# Designing a nanobody against a HigA family antitoxin

The nanobody covers one face of a helix, and the loop that follows it, on a HigA family addiction module antitoxin from an unclassified Caudoviricetes virus. The structures and outcomes here come from a computational model, so treat them as plausible predictions that nobody has measured.

Target sequence: MEIKHAGQLLKEKCEELKISGYSLAKDIGVSNSTITRLFNLETKMTCELALKLESCQKLKLKANTWMKYQVNYDIYCLREVQVKNTNKNN

Starting nanobody: QVQLQESGGGLVAAGGSLRLSCAASGNTSSINIMGWYRQAPGKERELVASISDSYYTGYADSVKGRFTISRDNAKNTVYLAMASLKPEDTAVYYCAARSYGRRGLSPNDVSAWAYWGQGTQVTVSS

Predicted structure:
């Protein structure tokens, strides 16, 4: 399974398509900082933002695809940071 | 190669607080998870807290509610804020770091962690 934060995927697509984060933010009606924080993995993709990105014809990805990447990454990270004390609390 | 340098250890009375820091240097792009282990005299190293590059955290039950791990990705630095310290928290505290993708290894398994600091002593007097 490919483990990639949806913000990283968005950043890669923008680089491939030569779209700046500033231009993207204007296109979909969000602040520049919303895009910047997502690119830096400081925030996660939300369903609302995924729908706004789906409306961007250049990206050609559905909201469900953005959310699939984000959910897979979140679950993987949560598993990776667990401290195993299972013998106490099954 | 990655080097980890701990600081902030020392002697503190029971009920007191300390804040540990660990700065990573070198090829830090290979680091996804940072964490703190401790080793008390006569005991095995145990994972105390961990944090991902997207700021998800995990804690050992023995420190939940008292210890807080945090991270500054821009500085490649991890912190452990320790409050309500008890004599049983006395140990050498080690900073550790690893990448994602070690299938089959528990995060608690010391062999899952690629980089280690030299350790900093925390002593809690009764």
């Amino acid at each position: 399974m490919e483990i990639k934060h949806a913000g990283q995927l968005l950043k890669e697509k923008c680089e491939e398509l030569k779209i700046s984060g500033y231009s993207l933010a204007k296109d979909i009606g969000v602040s520049n900082s919303t895009i910047t924080r997502l690119f830096n993995l400081e925030t996660k993709m939300t369903c609302e933002l995924a729908l706004k990105l789906e409306s961007c014809q250049k990206l050609k990805l559905k909201a469900n695809t953005w959310m699939k990447y984000q959910v897979n990454y979140d679950i993987y990270c949560l598993r990776e940071v667990q401290v195993k004390n299972t013998n106490k609390n099954n | 190669q990655v080097q980890l340098q701990e600081s902030g250890g020392g002697l503190v009375a029971a009920g007191g607080s300390l804040r540990l820091s660990c700065a990573a240097s070198g090829n830090t792009s290979s680091i996804n998870i940072m964490g703190w282990y401790r080793q008390a005299p006569g005991k095995e190293r145990e994972l105390v807290a961990s944090i991902s590059d997207s700021y998800y955290t995990g804690y050992a039950d023995s420190v939940k509610g008292r210890f807080t791990i945090s991270r500054d990705n821009a500085k490649n630095t991890v912190y452990l804020a320790m409050a309500s310290l008890k004599p049983e928290d006395t140990a050498v505290y080690y900073c550790a770091a690893r990448s994602y993708g070690r299938r089959g290894l528990s995060p608690n398994d010391v062999s899952a962690w690629a980089y280690w600091g030299q350790g900093t002593q925390v002593t809690v007097s009764s």

Numbering runs sequentially along each chain, with no antibody scheme. The nanobody's CDR2 lies along the target helix from Tyr73 to Val81, while CDR3 reaches Glu80 and the loop at Val83 and Lys84. Every mutation is in the nanobody and is made on the current lead, the best design so far.

## CDR2 and its surroundings

We begin with tyrosine 55 to leucine, at a CDR2 position with no consistent target contact. The predicted consequence for complex formation is a loss. The model cannot place this mutant reliably, and the original contacts don't explain why.

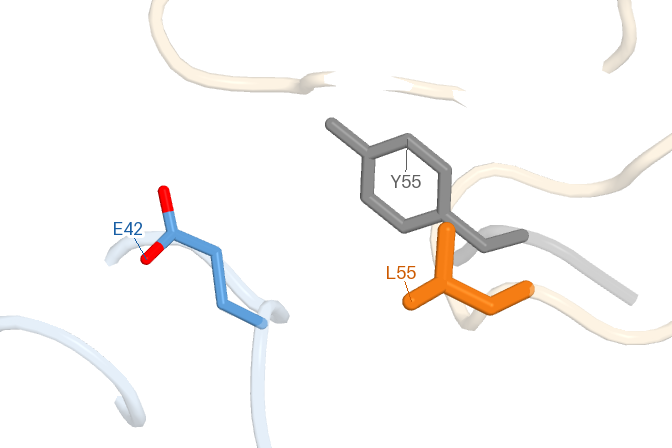
Tyrosine 55 to leucine near target Glu42, with the old side chain gray, the new one orange and target residues blue. Each close-up shows one of several predicted models, with close polar atoms joined by dashes; the text follows the consensus of the predictions, so the two can differ.

Next is glycine 58 to asparagine, where the glycine just grazes target Val81 and Val83. Compared with the current lead, predicted binding is much looser, with no dependable docking. There may be little room for a side chain here.

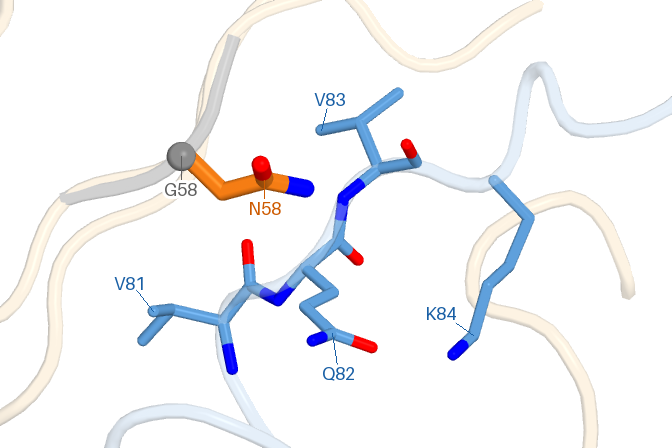
Glycine 58 to asparagine, laid onto the lead's pose, near target Val81 and Val83.

Serine 54 to alanine changes a residue that brushes target Leu41, Tyr73 and Cys77. The modelled grip tightens, making this the current lead. Ala54 rests against target Tyr73, and the binder's Tyr55 now reaches target Leu41 and Glu42. A methyl group probably suits this largely nonpolar patch better than a hydroxyl.

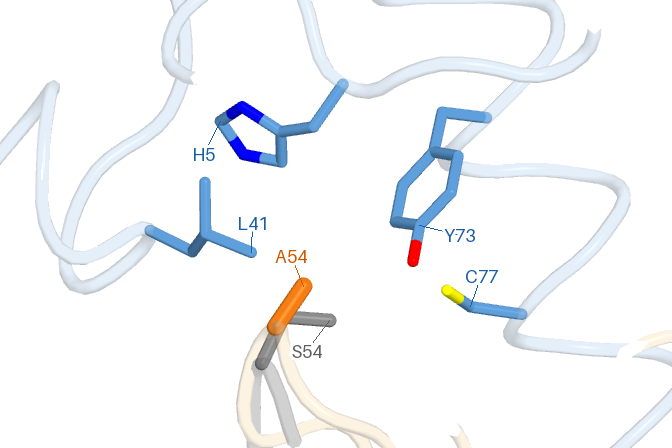
Serine 54 to alanine beside target Leu41, Tyr73 and Cys77.

Tyrosine 55 to leucine comes up again, now with the tyrosine against target Leu41 and Glu42. Swap it in and the nanobody is a stronger predicted binder, so it stays. Leu55 keeps the Glu42 contact, and the binder's framework Asn73 gains a hydrogen bond to the backbone of target Asn40. The same mutation has now gone both ways, perhaps because Ala54 changes how the loop sits.

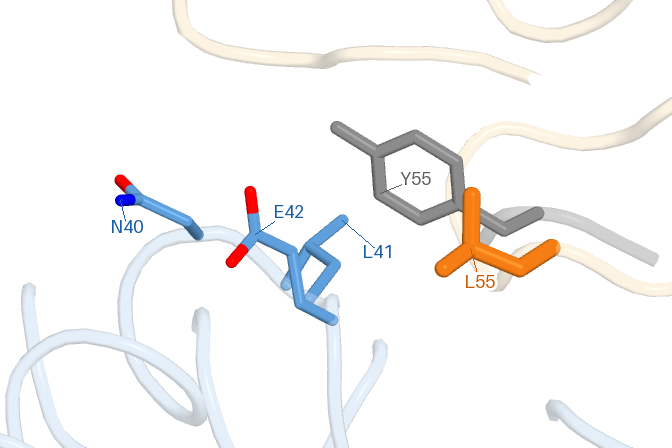
Tyrosine 55 to leucine near target Asn40, Leu41 and Glu42.

Now take aspartate 53 to asparagine with tyrosine 56 to isoleucine. Asp53 touches target Leu41 and hydrogen-bonds to Tyr73; Tyr56 hydrogen-bonds to target Lys44 and Asp74 and covers Cys77 and Leu78. The computed result is a large loss, with no reliable pose. Removing the charge or the ring could be responsible.

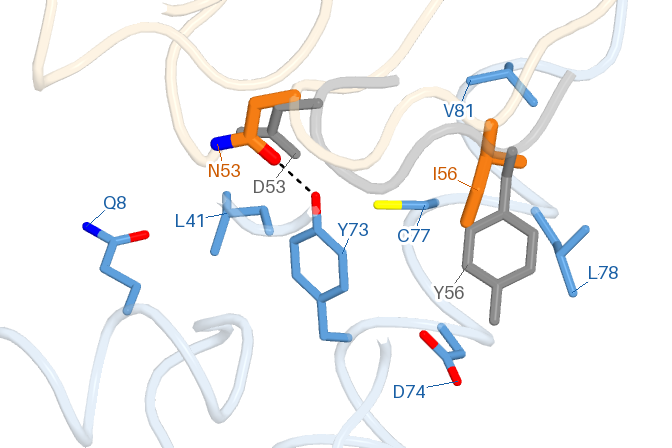
Aspartate 53 to asparagine and tyrosine 56 to isoleucine near target Tyr73, Asp74, Cys77 and Leu78.

## The helix face and its edges

Another mutant pairs tyrosine 56 to isoleucine with tyrosine 100 to phenylalanine. Tyr56 sits as before, while Tyr100 in CDR3 hydrogen-bonds to target Tyr73 and also touches Tyr76 and Glu80. Predicted binding is tighter than the current lead's, and both mutations carry forward.

Ile56 still covers target Asp74, Cys77 and Leu78, and Phe100 keeps its neighbours and adds Cys77. The tyrosines' hydrogen bonds disappear, as does one from the binder's Gly101 to target Tyr76. Nonpolar packing seems sufficient here, though neither mutation can claim the gain alone. Asn53 now looks the likelier problem in the previous mutant.

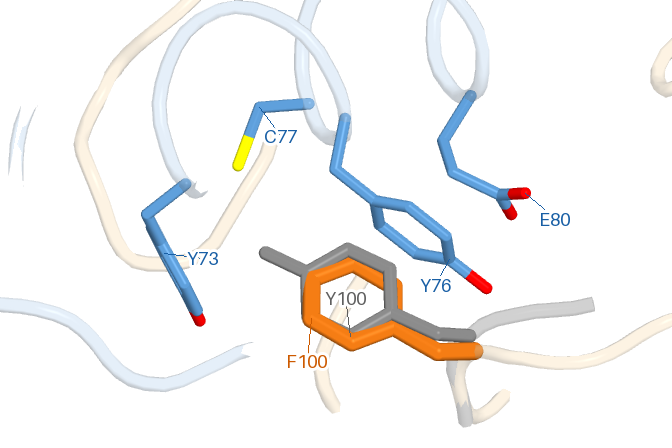
Tyrosine 100 to phenylalanine against target Tyr73, Tyr76, Cys77 and Glu80.

Serine 50 to valine comes with aspartate 53 to methionine. Ser50 hydrogen-bonds to the backbone of target Val81, and Asp53 to target Tyr73. The modelled grip loosens sharply and the docking becomes uncertain. Neither replacement can stand in for those polar groups, which may be the reason.

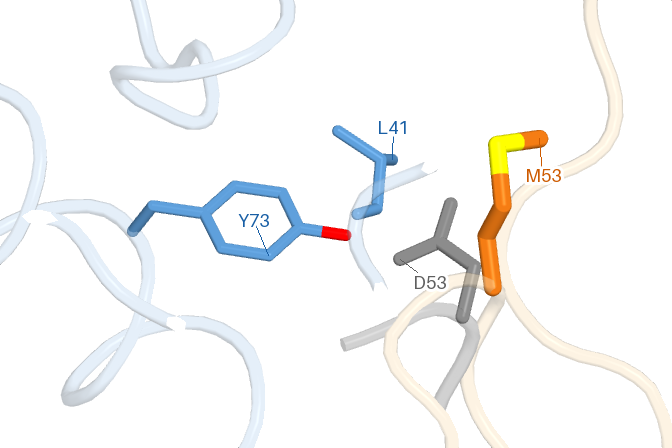
Aspartate 53 to methionine near target Leu41 and Tyr73.

Isoleucine 33 to histidine, in CDR1, is combined with leucine 55 to phenylalanine. The old side chains touch target Glu80 and Glu42, respectively. Swap these in and you get a far weaker predicted binder with no settled pose. Either ring might fit poorly.

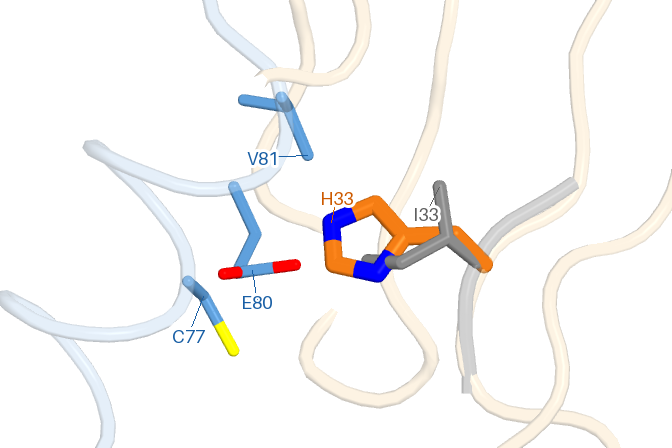
Isoleucine 33 to histidine, laid onto the lead's pose, near target Cys77, Glu80 and Val81.

Then comes leucine 55 to serine with proline 107 to leucine. Leu55 leans on target Glu42, and Pro107 in CDR3 skims target Arg79, Glu80 and Gln82. Complex formation is predicted to suffer badly, with no trustworthy placement. Lost packing at 55 or a more flexible CDR3 could explain it.

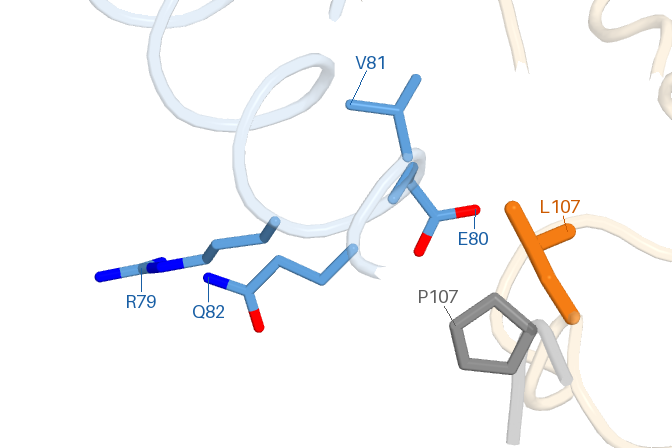
Proline 107 to leucine near target Arg79, Glu80 and Gln82.

Serine 52 to asparagine and alanine 54 to proline replace small residues against target Cys77 and Tyr73, respectively. Relative to the current lead, computed binding is much looser and the pose is unresolved. Asparagine may crowd the helix, or proline may distort CDR2.

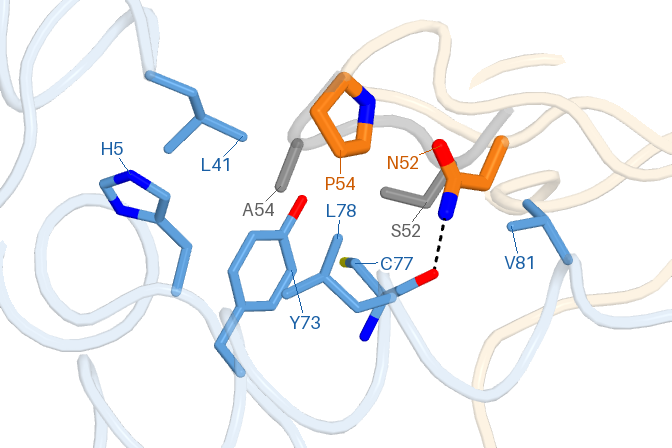
Serine 52 to asparagine and alanine 54 to proline near target Tyr73 and Cys77.

## The loop beyond the helix

Asparagine 108 to phenylalanine alters a CDR3 residue that touches target Val83 and Lys84 and hydrogen-bonds to the Lys84 backbone. The predicted grip loosens greatly. Phe108 lies against target Gln82, Val83 and Lys84 without that hydrogen bond, although the contacts alone don't account for so large a drop.

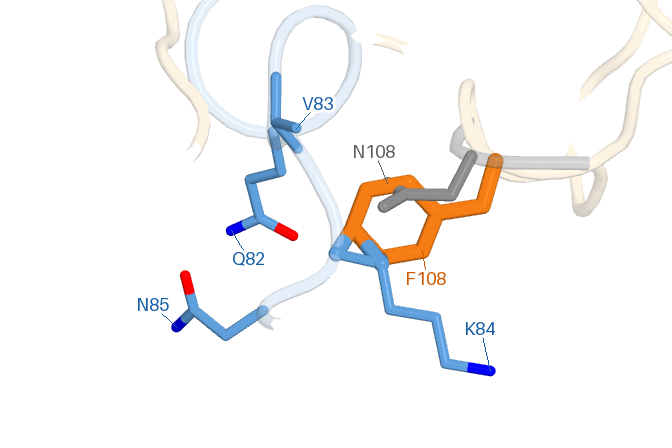
Asparagine 108 to phenylalanine beside target Gln82, Val83 and Lys84.

Glycine 58 to lysine revisits the light contact with target Val81 and Val83. Swap in lysine and the nanobody is a much weaker binder in the model, with no convincing pose. Since asparagine fares similarly, this spot probably needs glycine's small size or backbone freedom.

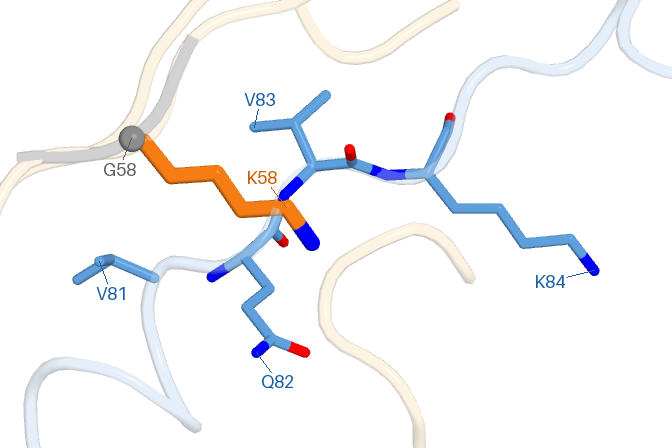
Glycine 58 to lysine, laid onto the lead's pose, near target Val81 and Val83.

## Around target Tyr73 and Glu80

Alanine 54 to glutamine is paired with arginine 98 to leucine. Ala54 rests on target Tyr73, while Arg98 in CDR3 forms a salt bridge with target Glu80 and hydrogen-bonds to its backbone. The predicted consequence is a heavy loss, without reliable docking. Leucine cannot pair with the acid, but glutamine could also crowd Tyr73.

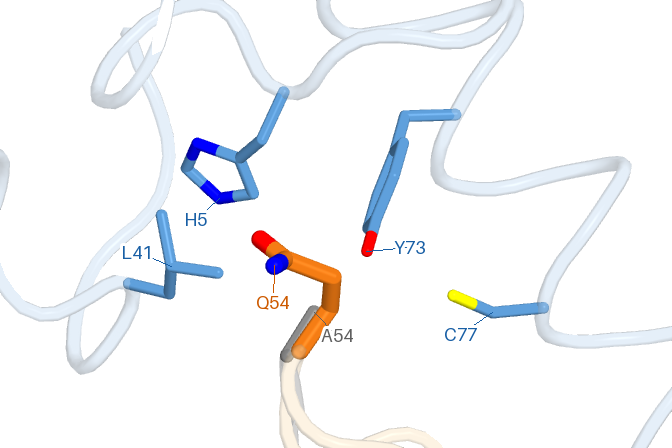
Alanine 54 to glutamine, laid onto the lead's pose, near target Leu41, Tyr73 and Cys77.

Asparagine 32 to glycine removes a CDR1 side chain that only brushes target Tyr73. Against the current lead, modelled binding is looser. Gly32 makes no lasting contact, although the binder's Gly101 gains a backbone hydrogen bond to target Glu80 and Pro107 settles against target Gln82. The contacts don't explain the loss; CDR1 may simply become too flexible.

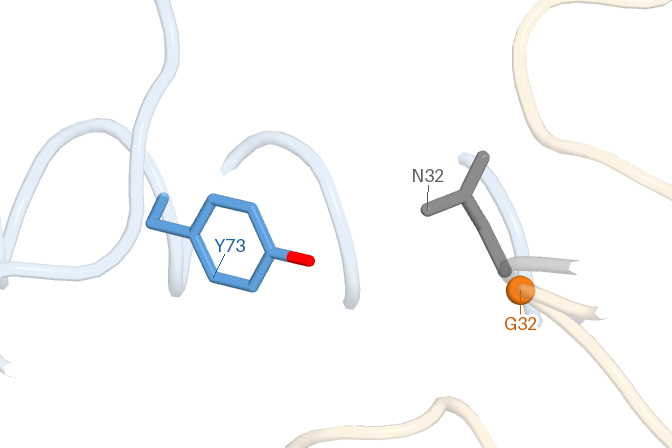
Asparagine 32 to glycine near target Tyr73.

Aspartate 53 to glutamate comes with arginine 102 to asparagine. Asp53 hydrogen-bonds to target Tyr73, and Arg102 in CDR3 forms a salt bridge with target Glu80. The computed grip loosens drastically, leaving the pose in doubt. Glutamate may be too long despite keeping the charge, or the salt bridge may be missed.

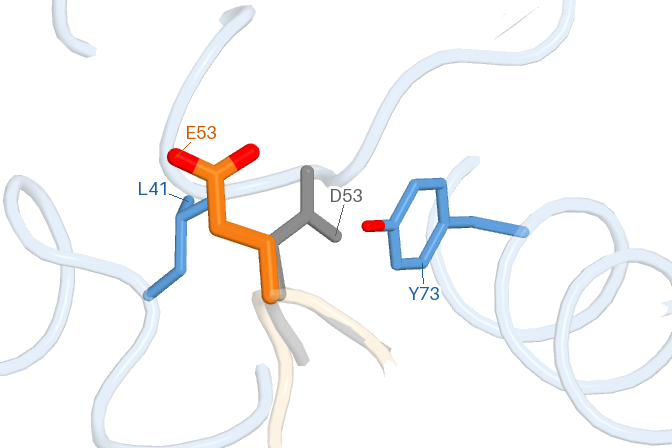
Aspartate 53 to glutamate near target Leu41 and Tyr73.

## From Glu80 to Lys84

Isoleucine 33 to valine joins asparagine 108 to tyrosine. Ile33 touches target Glu80, and Asn108 holds target Val83 and Lys84 as described. Swap in both and you have a stronger predicted binder, which becomes the current lead.

Val33 only grazes target Glu80, which Pro107 now contacts. Tyr108 lies on target Val83 and Lys84 without the backbone hydrogen bond. The binder's Asp61 loses a hydrogen bond to target Asn85, and Phe100 leaves target Cys77. Given phenylalanine's showing at 108, the tyrosine hydroxyl or the smaller residue at 33 may matter, but we can't separate them.

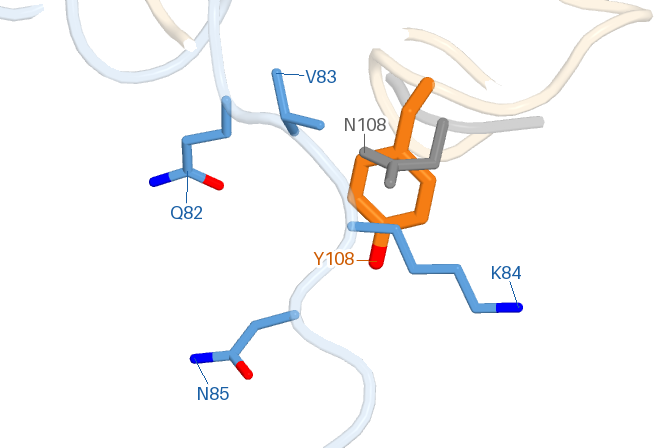
Asparagine 108 to tyrosine beside target Val83, Lys84 and Asn85.

Proline 107 to tyrosine comes with tyrosine 108 to tryptophan. Pro107 touches target Glu80 and Gln82, and Tyr108 covers target Val83 and Lys84. The model predicts essentially no difference in binding, so the current lead stays. Tyr107 meets target Arg79 and Glu80, Trp108 adds Gln82, Phe100 regains Cys77, and Gly101 hydrogen-bonds to Glu80. However, the binder's Arg102 loses its salt bridge to Glu80, which may cancel those gains.

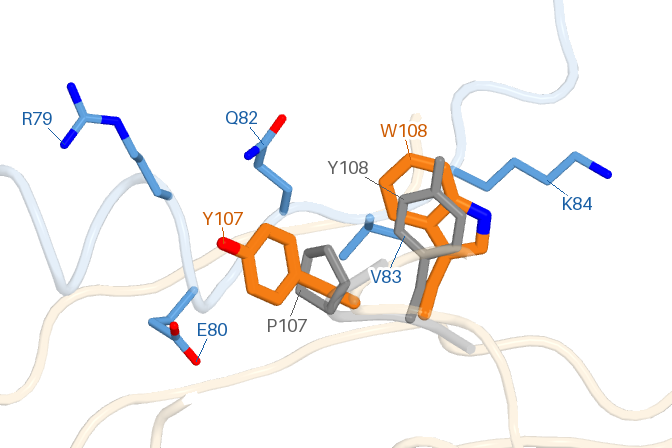
Proline 107 to tyrosine and tyrosine 108 to tryptophan along target Arg79 to Lys84.

## What this target wants

The best design carries Val33, Ala54, Leu55, Ile56, Phe100 and Tyr108. It is predicted to bind far better than the starting nanobody, with a confidently modelled interface.

Final sequence: QVQLQESGGGLVAAGGSLRLSCAASGNTSSINVMGWYRQAPGKERELVASISDALITGYADSVKGRFTISRDNAKNTVYLAMASLKPEDTAVYYCAARSFGRRGLSPYDVSAWAYWGQGTQVTVSS

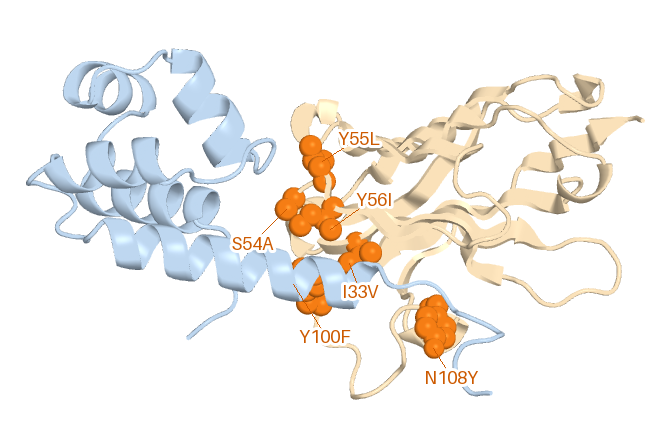
The final complex, with the target pale blue, the binder pale orange and changed side chains as orange spheres.

The predictions favor nonpolar side chains along the target helix: the binder's Ala54 on Tyr73, Ile56 across Asp74, Cys77 and Leu78, and Phe100 over Tyr73, Tyr76 and Glu80. At the edges, they favor Leu55 against target Glu42 once Ala54 is present, and Tyr108 on target Val83 and Lys84 when accompanied by Val33.

They also favor keeping the binder's polar anchors: Ser50 to the target Val81 backbone, Asp53 to target Tyr73, and Arg98 and Arg102 to target Glu80. Every mutant replacing one does much worse in the model, although each carries another mutation too.

Going by these predictions, keep the binder's positions 52 and 54 small, and avoid adding a side chain at Gly58, trimming Asn32 to glycine, or introducing Phe108 on its own.